The target was ribosomal protein L7/L12 from Pseudomonas, possibly a single domain of it. The site comprised two helical stretches, a strand and neighboring loops, together with a few residues near the N-terminus.

Target sequence: MHSDNPNYASENNLYAVWLDSVGPDLIAVIAAVRELTGLPFGDAKALVESAPVAIATEISKDTADWAKARLEQARAQASVRPS

Starting binder, a 126-residue nanobody: QVQLVETGGGLVQPGGSLRLSCTASGFTFSDYIMRWVRQAPGKGLEWLSGISRSGGIITYADSVKGRFTISRDNAKNTLYLQMNSLQPDDTAVYFCAATKFVVLPDGRITEAGSYWGQGTQVTVSS

Backbone model:
């Protein structure tokens, strides 16, 4: 814990990003999840339709905040939670 | 060896503009979602903007929306941040970061390959 060098992978991967509800635009949320995760369409659709669901876990706070903002851009409700 | 190098920081007067660049090497740049994050003196990291692998999907934090523009050139392995209407509270070290999510064998999705640059200082002062 004596180095704060940001060139390393995040050491505080204690968060999850949740899709709390899909909102009015299912296709936009599926696209957001596909972009975030790299999942094929069918897997992304299945994940999104499972909401409320964790999209990713054991991620850093800044990654979770970014992912939450991306899901909200698609008009979903999303949250950052402890993992 | 993976490397992200930010350039373009400096001293600018309030209302001024700067363009930051982040050049990547050692990994397949076009496979990664890219972000800009900043750290003001004595504060934690603040996410500013993210851009999809192809550049087609862009997200901004409310604090910079309308003033900052993220873009990428995958042929040059370079990420950009155009910063306009800079104010003293934009003073910070600015980092680029590369993130790729992966599906683990147990089905969980997690962060892998998160790489960071060394940062470039931006100072907005009269």
């Amino acid at each position: 814990m004596h180095s704060d060098n940001p060139n390393y992978a995040s050491e505080n991967n204690l968060y999850a990003v949740w899709l709390d509800s899909v909102g009015p635009d299912l296709i936009a949320v599926i696209a957001a999840v596909r972009e975030l995760t790299g999942l094929p369409f069918g897997d992304a659709k299945a994940l999104v339709e499972s909401a409320p669901v964790a999209i990713a876990t054991e991620i850093s706070k800044d990654t979770a905040d970014w992912a939450k903002a991306r899901l909200e851009q698609a008009r979903a409700q999303a949250s950052v939670r402890p993992s | 060896q993976v490397q992200l190098v930010e350039t373009g920081g400096g001293l600018v007067q309030p209302g001024g503009s700067l363009r930051l660049s982040c050049t990547a090497s050692g990994f397949t740049f076009s496979d990664y979602i890219m972000r800009w994050v900043r750290q003001a003196p004595g504060k934690g990291l603040e996410w500013l903007s993210g851009i999809s692998r192809s550049g087609g999907i862009i997200t901004y934090a409310d604090s910079v929306k309308g003033r900052f523009t993220i873009s990428r050139d995958n042929a040059k392995n370079t990420l950009y941040l155009q910063m306009n209407s800079l104010q003293p509270d934009d003073t910070a070290v600015y980092f680029c970061a590369a993130t790729k999510f992966v599906v683990l064998p147990d089905g969980r999705i997690t962060e892998a390959g998160s790489y960071w640059g060394q940062g470039t200082q931006v100072t907005v002062s009269s």

Numbering runs sequentially along each chain and follows no antibody scheme. All structures and binding outcomes here are predictions, with no experimental measurements behind them.

In the starting model, the binder's CDR1 and CDR2 loops faced the target helices around Glu35 and Trp66, while CDR3 ran along target Ala56 to Ser60. Each round applied one or more swaps to the best design so far and ranked the variant against it.

## Round 1

Arg53Gly, Val102Leu, Ile109Leu and Ser114Ala were combined. Binder Arg53 had hydrogen-bonded to the target's Glu35 backbone, and Ile109 had packed against target Thr37, Leu39 and Ala56; the other two made little contact. The predicted verdict was detrimental, and the variant was dropped. It could not be placed reliably on the target, so no new contacts could be assigned.

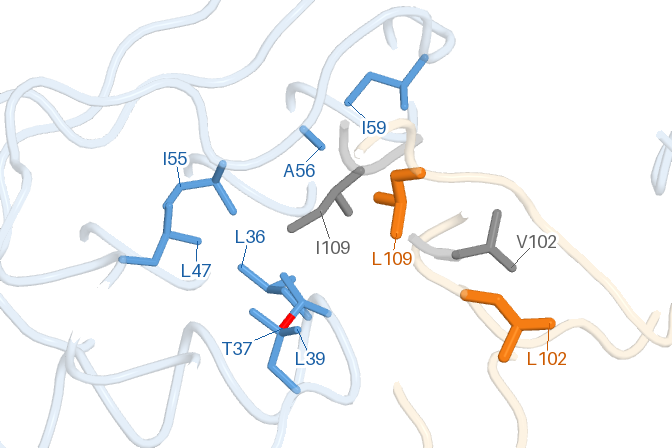
Ile109Leu and Val102Leu near target Thr37, Leu39 and Ala56, with old side chains gray, new ones orange and target residues blue. Throughout, dashed lines are the polar contacts of just the one model drawn; the discussion ignores those that don't recur across predictions.

## Round 2

Thr59Asp replaced a CDR2 residue that touched target Ala69 and hydrogen-bonded to Gln73. With this swap, predicted binding held steady, and threonine stayed. Aspartate only grazed target Trp66, but new hydrogen bonds from binder Ser52 and Ser54 to target Glu35 may have compensated.

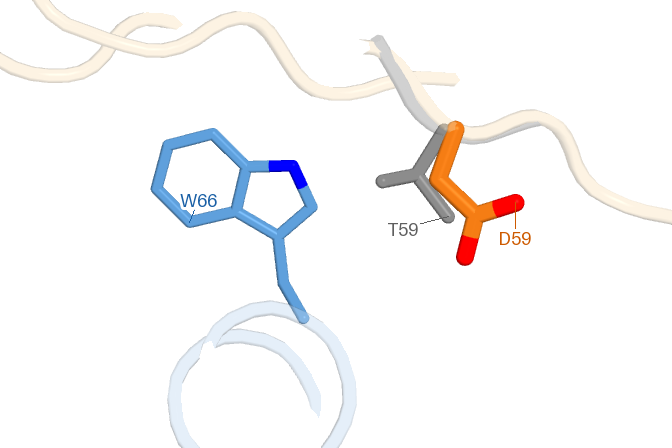
Thr59Asp beside target Trp66, with the old binder overlaid on the new pose.

## Round 3

Ser52Lys, Val103Phe, Ile109Ser and Glu111His came together. The first two positions had made only glancing contact, whereas Ile109 had covered the patch around target Ala56 and Glu111 had hydrogen-bonded to target Ser60 and Thr63. Recognition was predicted to deteriorate sharply, and the set was discarded. No dependable pose emerged; losing both a hydrophobic side chain and a carboxylate was a plausible cause.

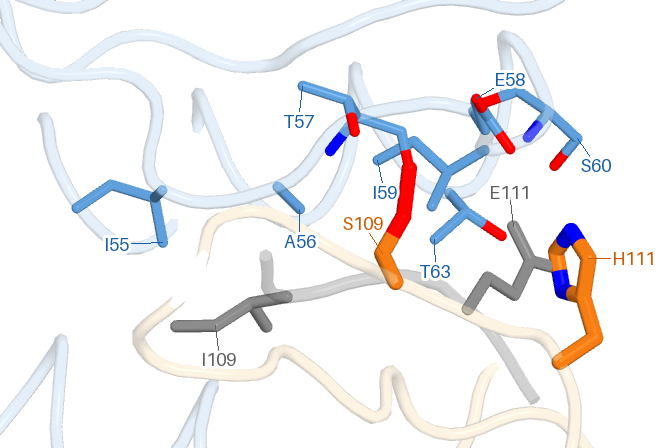
Glu111His and Ile109Ser along target Ile55 to Ser60 and Thr63.

## Round 4

Arg53Lys kept the positive charge of the residue bonded to the target's Glu35 backbone. Placed in the best design so far, it left modelled binding where it was and was not adopted. Lysine made no persistent contact, suggesting that the bond contributed little.

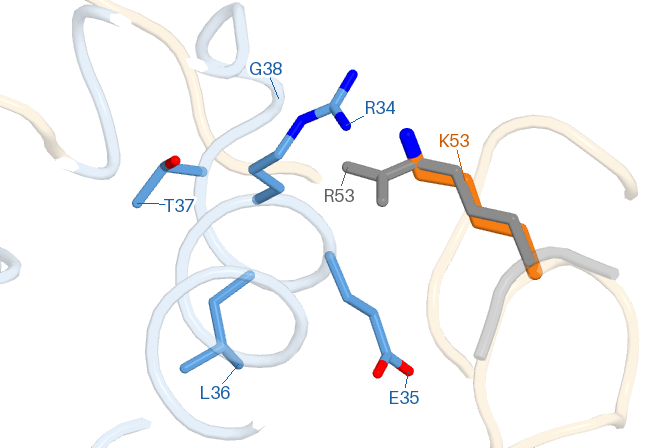
Arg53Lys near target Arg34 to Gly38.

## Round 5

Ile109Leu was tried alone, where isoleucine had touched target Thr37, Leu39 and Ala56 and paired its backbone with Thr57. The swap was computed to reduce affinity, so isoleucine stayed. The resulting pose was uncertain, but isoleucine's β-branched shape may suit this strand pairing better than leucine's.

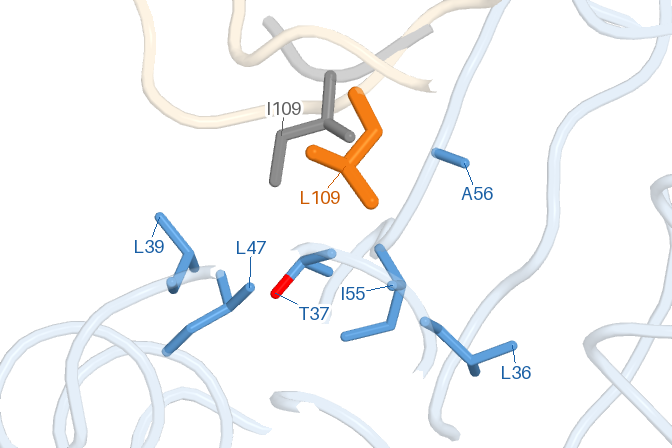
Ile109Leu among target Thr37, Leu39, Ile55 and Ala56.

## Round 6

Thr99Ser removed a methyl group from a CDR3 residue that brushed target Thr63. The predicted verdict was beneficial, and the swap was carried forward. Serine remained just as peripheral, while binder Arg35 gained packing against target Asp62. These small changes did not clearly explain the gain.

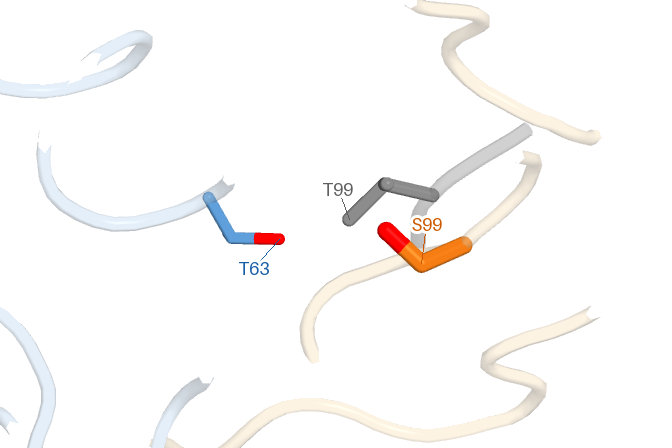
Thr99Ser beside target Thr63.

## Round 7

Ile33Phe, Gly50Ile, Phe101Tyr and Glu111Phe all added bulk. Binder Ile33 and, faintly, Gly50 had met target Trp66; Phe101 had rested against target Leu36, Thr37, Ala56, Ile59 and Thr63; and Glu111 had bonded to target Ser60 and Thr63. With these swaps, predicted binding weakened greatly, and none was kept. No reliable pose was found, leaving crowding and lost hydrogen bonds as possible reasons.

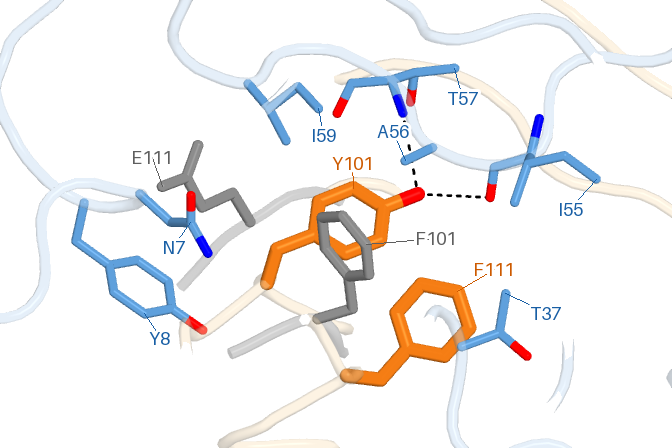
Phe101Tyr and Glu111Phe near target Thr37, Ala56 and Ile59.

## Round 8

Ile57Phe altered a CDR2 residue lying against target Glu35 and Arg70. Recognition was predicted to improve greatly, and this became the best design so far. The ring lay along target Trp66, Ala69, Arg70 and Gln73, probably covering that helix face more fully. The gain came despite the loss of the salt bridge from binder Arg35 to target Asp62.

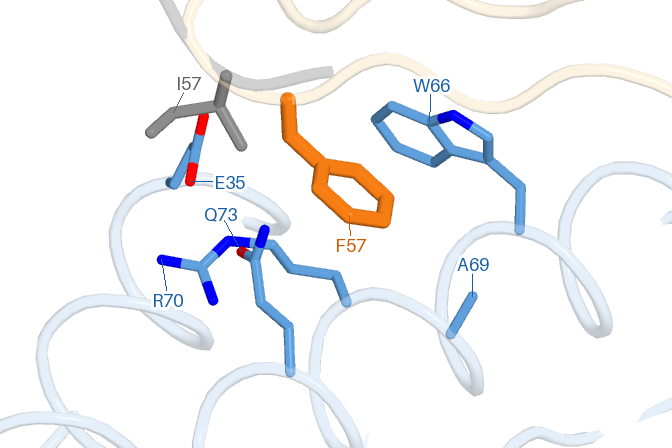
Ile57Phe with target Glu35, Trp66, Ala69, Arg70 and Gln73.

## Round 9

Glu111Ser shortened a side chain that touched target Ile59 and hydrogen-bonded to Thr63 and to both the backbone and side chain of Ser60. It shifted computed binding very unfavorably and was rejected. Serine merely skimmed the target strand and Asn13, presumably too short to reach glutamate's partners.

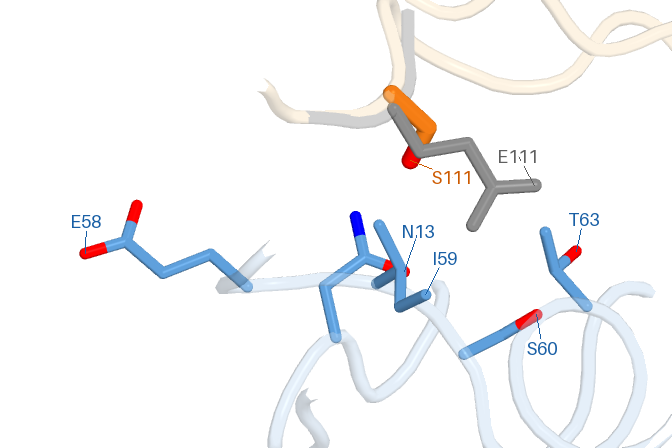
Glu111Ser near target Ile59, Ser60 and Thr63.

## Round 10

Phe101Leu replaced the ring nestled among target Leu36, Thr37, Ala56, Ile59 and Thr63. The change was modelled as affinity-neutral and was not retained. Leucine kept the first three contacts, suggesting that an aromatic ring was not essential here.

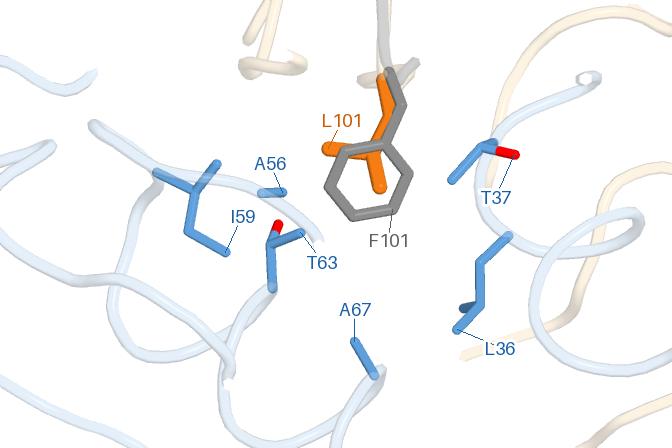
Phe101Leu among target Leu36, Thr37, Ala56, Ile59 and Thr63.

## Round 11

Arg53His, Gly56Lys, Thr110Lys and Glu111Asn were combined. The first two positions had grazed target Glu35, Thr110 had hydrogen-bonded to the target backbone at Thr57 and Glu58, and Glu111 had engaged target Ser60 and Thr63. The predicted verdict was strongly detrimental, and the set was dropped. His53 bonded to the target's Glu35 backbone, Lys110 formed a salt bridge with target Glu58, and Asn111 paired backbones with target Thr57. These contacts apparently could not replace the hydrogen bonds lost from CDR3.

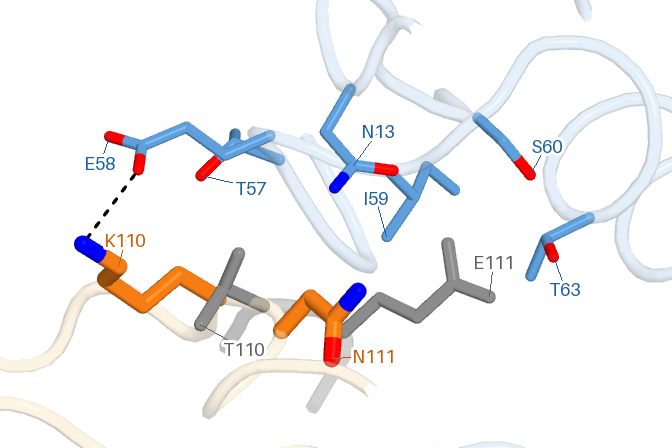
Glu111Asn and Thr110Lys along target Thr57 to Ser60 and Thr63.

## Round 12

Ser52Gly, Arg53Asp, Phe57Leu and Thr110Ile were applied together. Ser52 had contacted target Glu35 and Trp66, Arg53 had been peripheral, Phe57 had covered the target's Trp66 helix, and Thr110 had bonded to its strand. Predicted binding weakened markedly, and the variant was set aside. Leu57 touched target Ala32, Glu35 and Arg70, Ile110 touched target Glu58 without hydrogen bonding, and the other two made little contact. Reduced helix coverage and the missing hydroxyls may all have contributed.

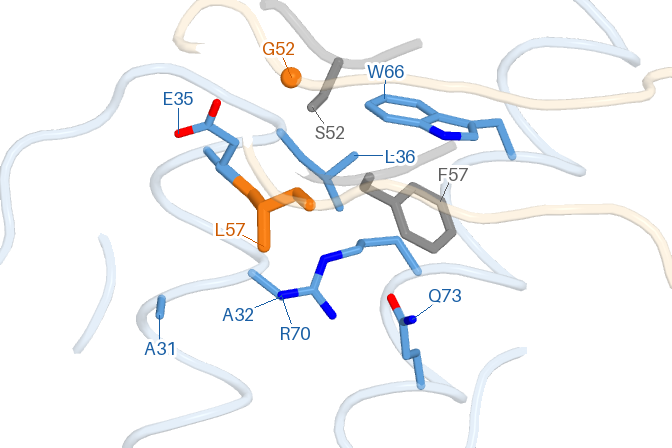
Phe57Leu and Ser52Gly near target Ala32, Glu35, Trp66 and Arg70.

## Round 13

Arg108Ile, Ile109Leu, Thr110Glu and Ser114Thr all lay in CDR3. Arg108 had formed a salt bridge with target Glu58, Ile109 and Thr110 had bonded to the strand backbone, and Ser114 had brushed target Glu11. Recognition was expected to deteriorate severely, and none was kept. Leu109 retained isoleucine's contacts, but the salt bridge and threonine's bonds disappeared. Binder Glu110 also sat against target Glu58, where like charges may have repelled.

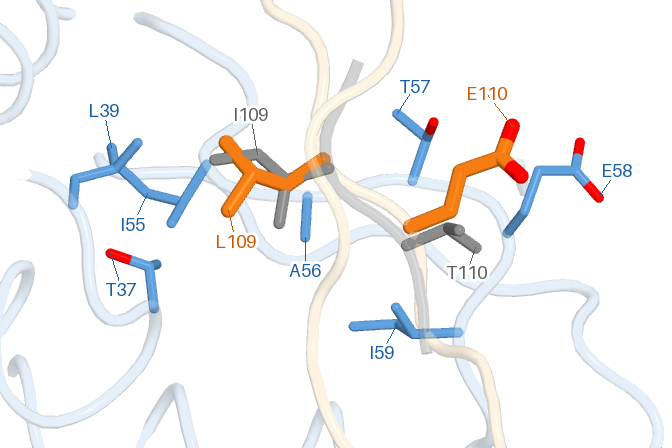
Ile109Leu and Thr110Glu near target Thr37, Leu39 and Ala56 to Glu58.

## Round 14

Ser99Thr restored the starting residue where serine had lightly touched target Thr63. It left predicted binding essentially where it was, so serine stayed. Threonine made the same faint contact, and serine's earlier advantage was not evident in this background.

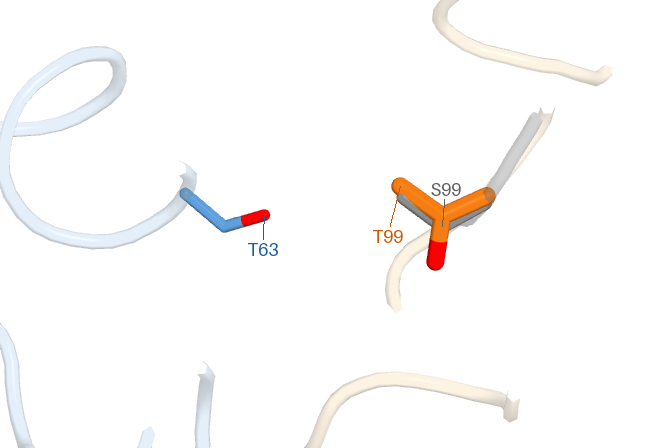
Ser99Thr beside target Thr63.

## Round 15

Ile109Phe enlarged the side chain facing target Thr37, Leu39 and Ala56. It was computed to reduce affinity greatly and was rejected. Phenylalanine kept those contacts and the backbone pairing, but binder Phe101 lost target Thr37, and the bonds from binder Arg108 to target Glu58 and binder Thr59 to target Trp66 vanished. The ring may have fitted only by disturbing other parts of the interface.

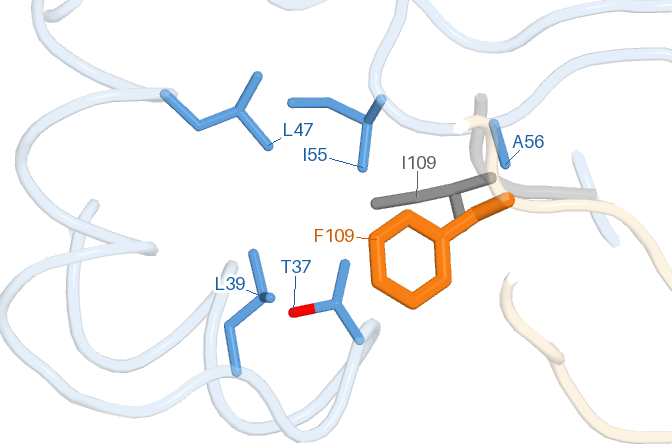
Ile109Phe among target Thr37, Leu39, Leu47, Ile55 and Ala56.

## Round 16

Glu111Gln neutralized the residue bonded to target Ser60 and Thr63 while preserving its length. The predicted verdict was detrimental, and glutamate stayed. Glutamine kept the packing and the Ser60 bonds but lost the bond to Thr63. A carboxylate, which accepts hydrogen bonds at both oxygens, probably suited the start of this target helix better.

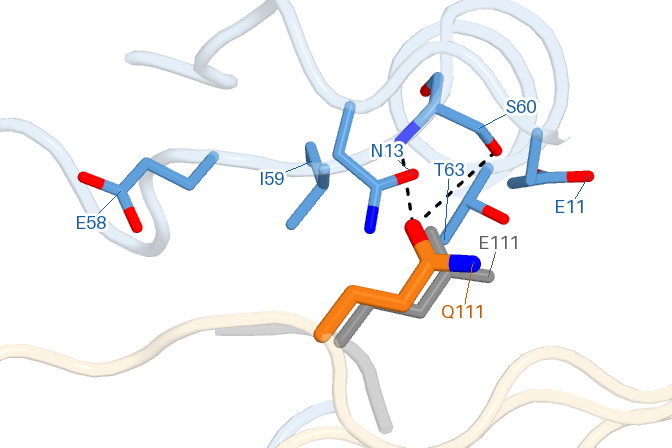
Glu111Gln near target Ile59, Ser60 and Thr63.

## Round 17

Ser114Asp added a charge where serine had grazed target Glu11. With this swap, modelled binding held steady, and it was not adopted. Aspartate only brushed target Asn5, consistent with a tolerant position at the rim.

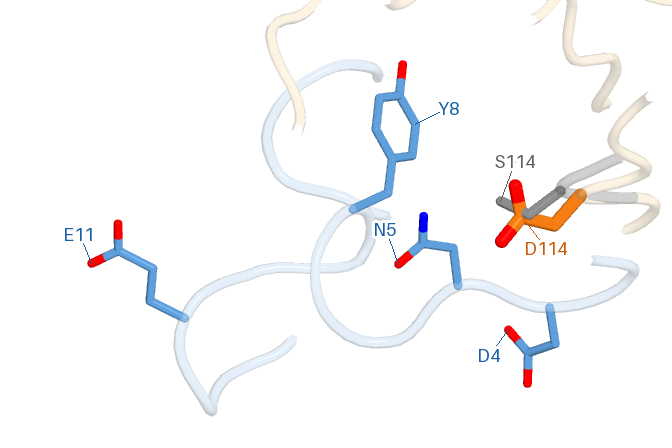
Ser114Asp near target Asp4, Asn5, Tyr8 and Glu11.

## Round 18

Ile33Thr, Ser99Thr, Phe101Ile and Gly113Pro were combined. Ile33 had touched target Trp66, Ser99 had grazed target Thr63, Phe101 had sat between the target's helices and strand, and Gly113 had made no lasting contact. Recognition was predicted to improve, and all four swaps were carried forward.

The pose shifted, with Thr33 still against target Trp66 and Ile101 against target Thr37, Ala56 and Thr63. Binder Val103 and Ile109 gained packing with target Leu39 and Ile55, respectively, and binder Arg53 bonded to the target's Glu35 backbone. Pro113 made no lasting contact but may have stiffened the loop. No single swap could be credited.

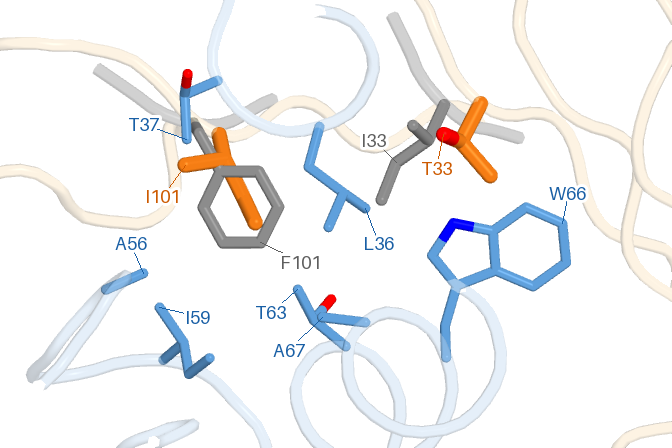
Phe101Ile and Ile33Thr near target Thr37, Ala56, Thr63 and Trp66.

## Round 19

Ser52Arg, Arg53Ser, Gly56Leu and Phe57Ile all lay in CDR2. Ser52 and Arg53 had contacted target Glu35, Gly56 had no steady partner, and Phe57 had spanned target Trp66, Ala69, Arg70 and Gln73. The set shifted predicted binding very unfavorably and was discarded. In an altered pose, Arg52 bonded to target Thr63, Ile57 retained only target Trp66, and binder Ile101 lost target Thr37 and Ala56. Poorer packing in both loops was a likely cause.

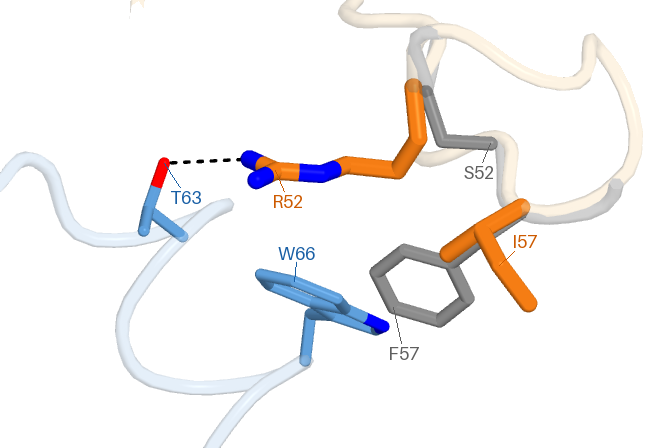
Phe57Ile and Ser52Arg near target Thr63 and Trp66, with the old binder overlaid on the new pose.

## The best design and what the target favored

The design from round 18 ranked best overall, with a confidently modelled interface and predicted binding far better than at the start. Its net changes were Ile33Thr, Ile57Phe, Phe101Ile and Gly113Pro.

Final sequence: QVQLVETGGGLVQPGGSLRLSCTASGFTFSDYTMRWVRQAPGKGLEWLSGISRSGGFITYADSVKGRFTISRDNAKNTLYLQMNSLQPDDTAVYFCAATKIVVLPDGRITEAPSYWGQGTQVTVSS

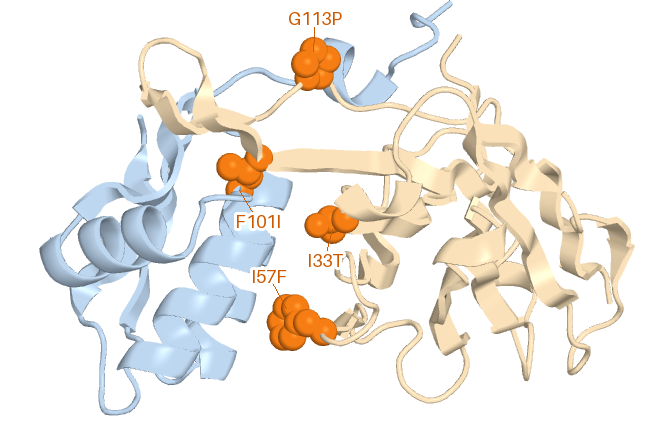
The whole final complex, with the target pale blue, the binder pale orange and side chains that differ from the start as orange spheres.

The predictions favored a binder that combined aromatic packing on the target's Trp66 helix with a closely fitted CDR3 along its strand. Phenylalanine at binder position 57 supplied the first and gave the largest predicted gain. The second called for isoleucine at 109, against the patch around target Thr37 and Ala56, and glutamate at 111, with the length and charge to engage target Ser60 and Thr63. The hydroxyl of binder Thr110 and the salt bridge from Arg108 to target Glu58 also appeared worth keeping, although neither position was changed alone.

Binder position 101 accepted aromatic or aliphatic hydrophobic residues, and 53, 59 and 114 tolerated the single swaps tried. The predictions argued against leucine or phenylalanine at 109, against shortening or neutralizing Glu111, and against the combinations that removed the ring at 57.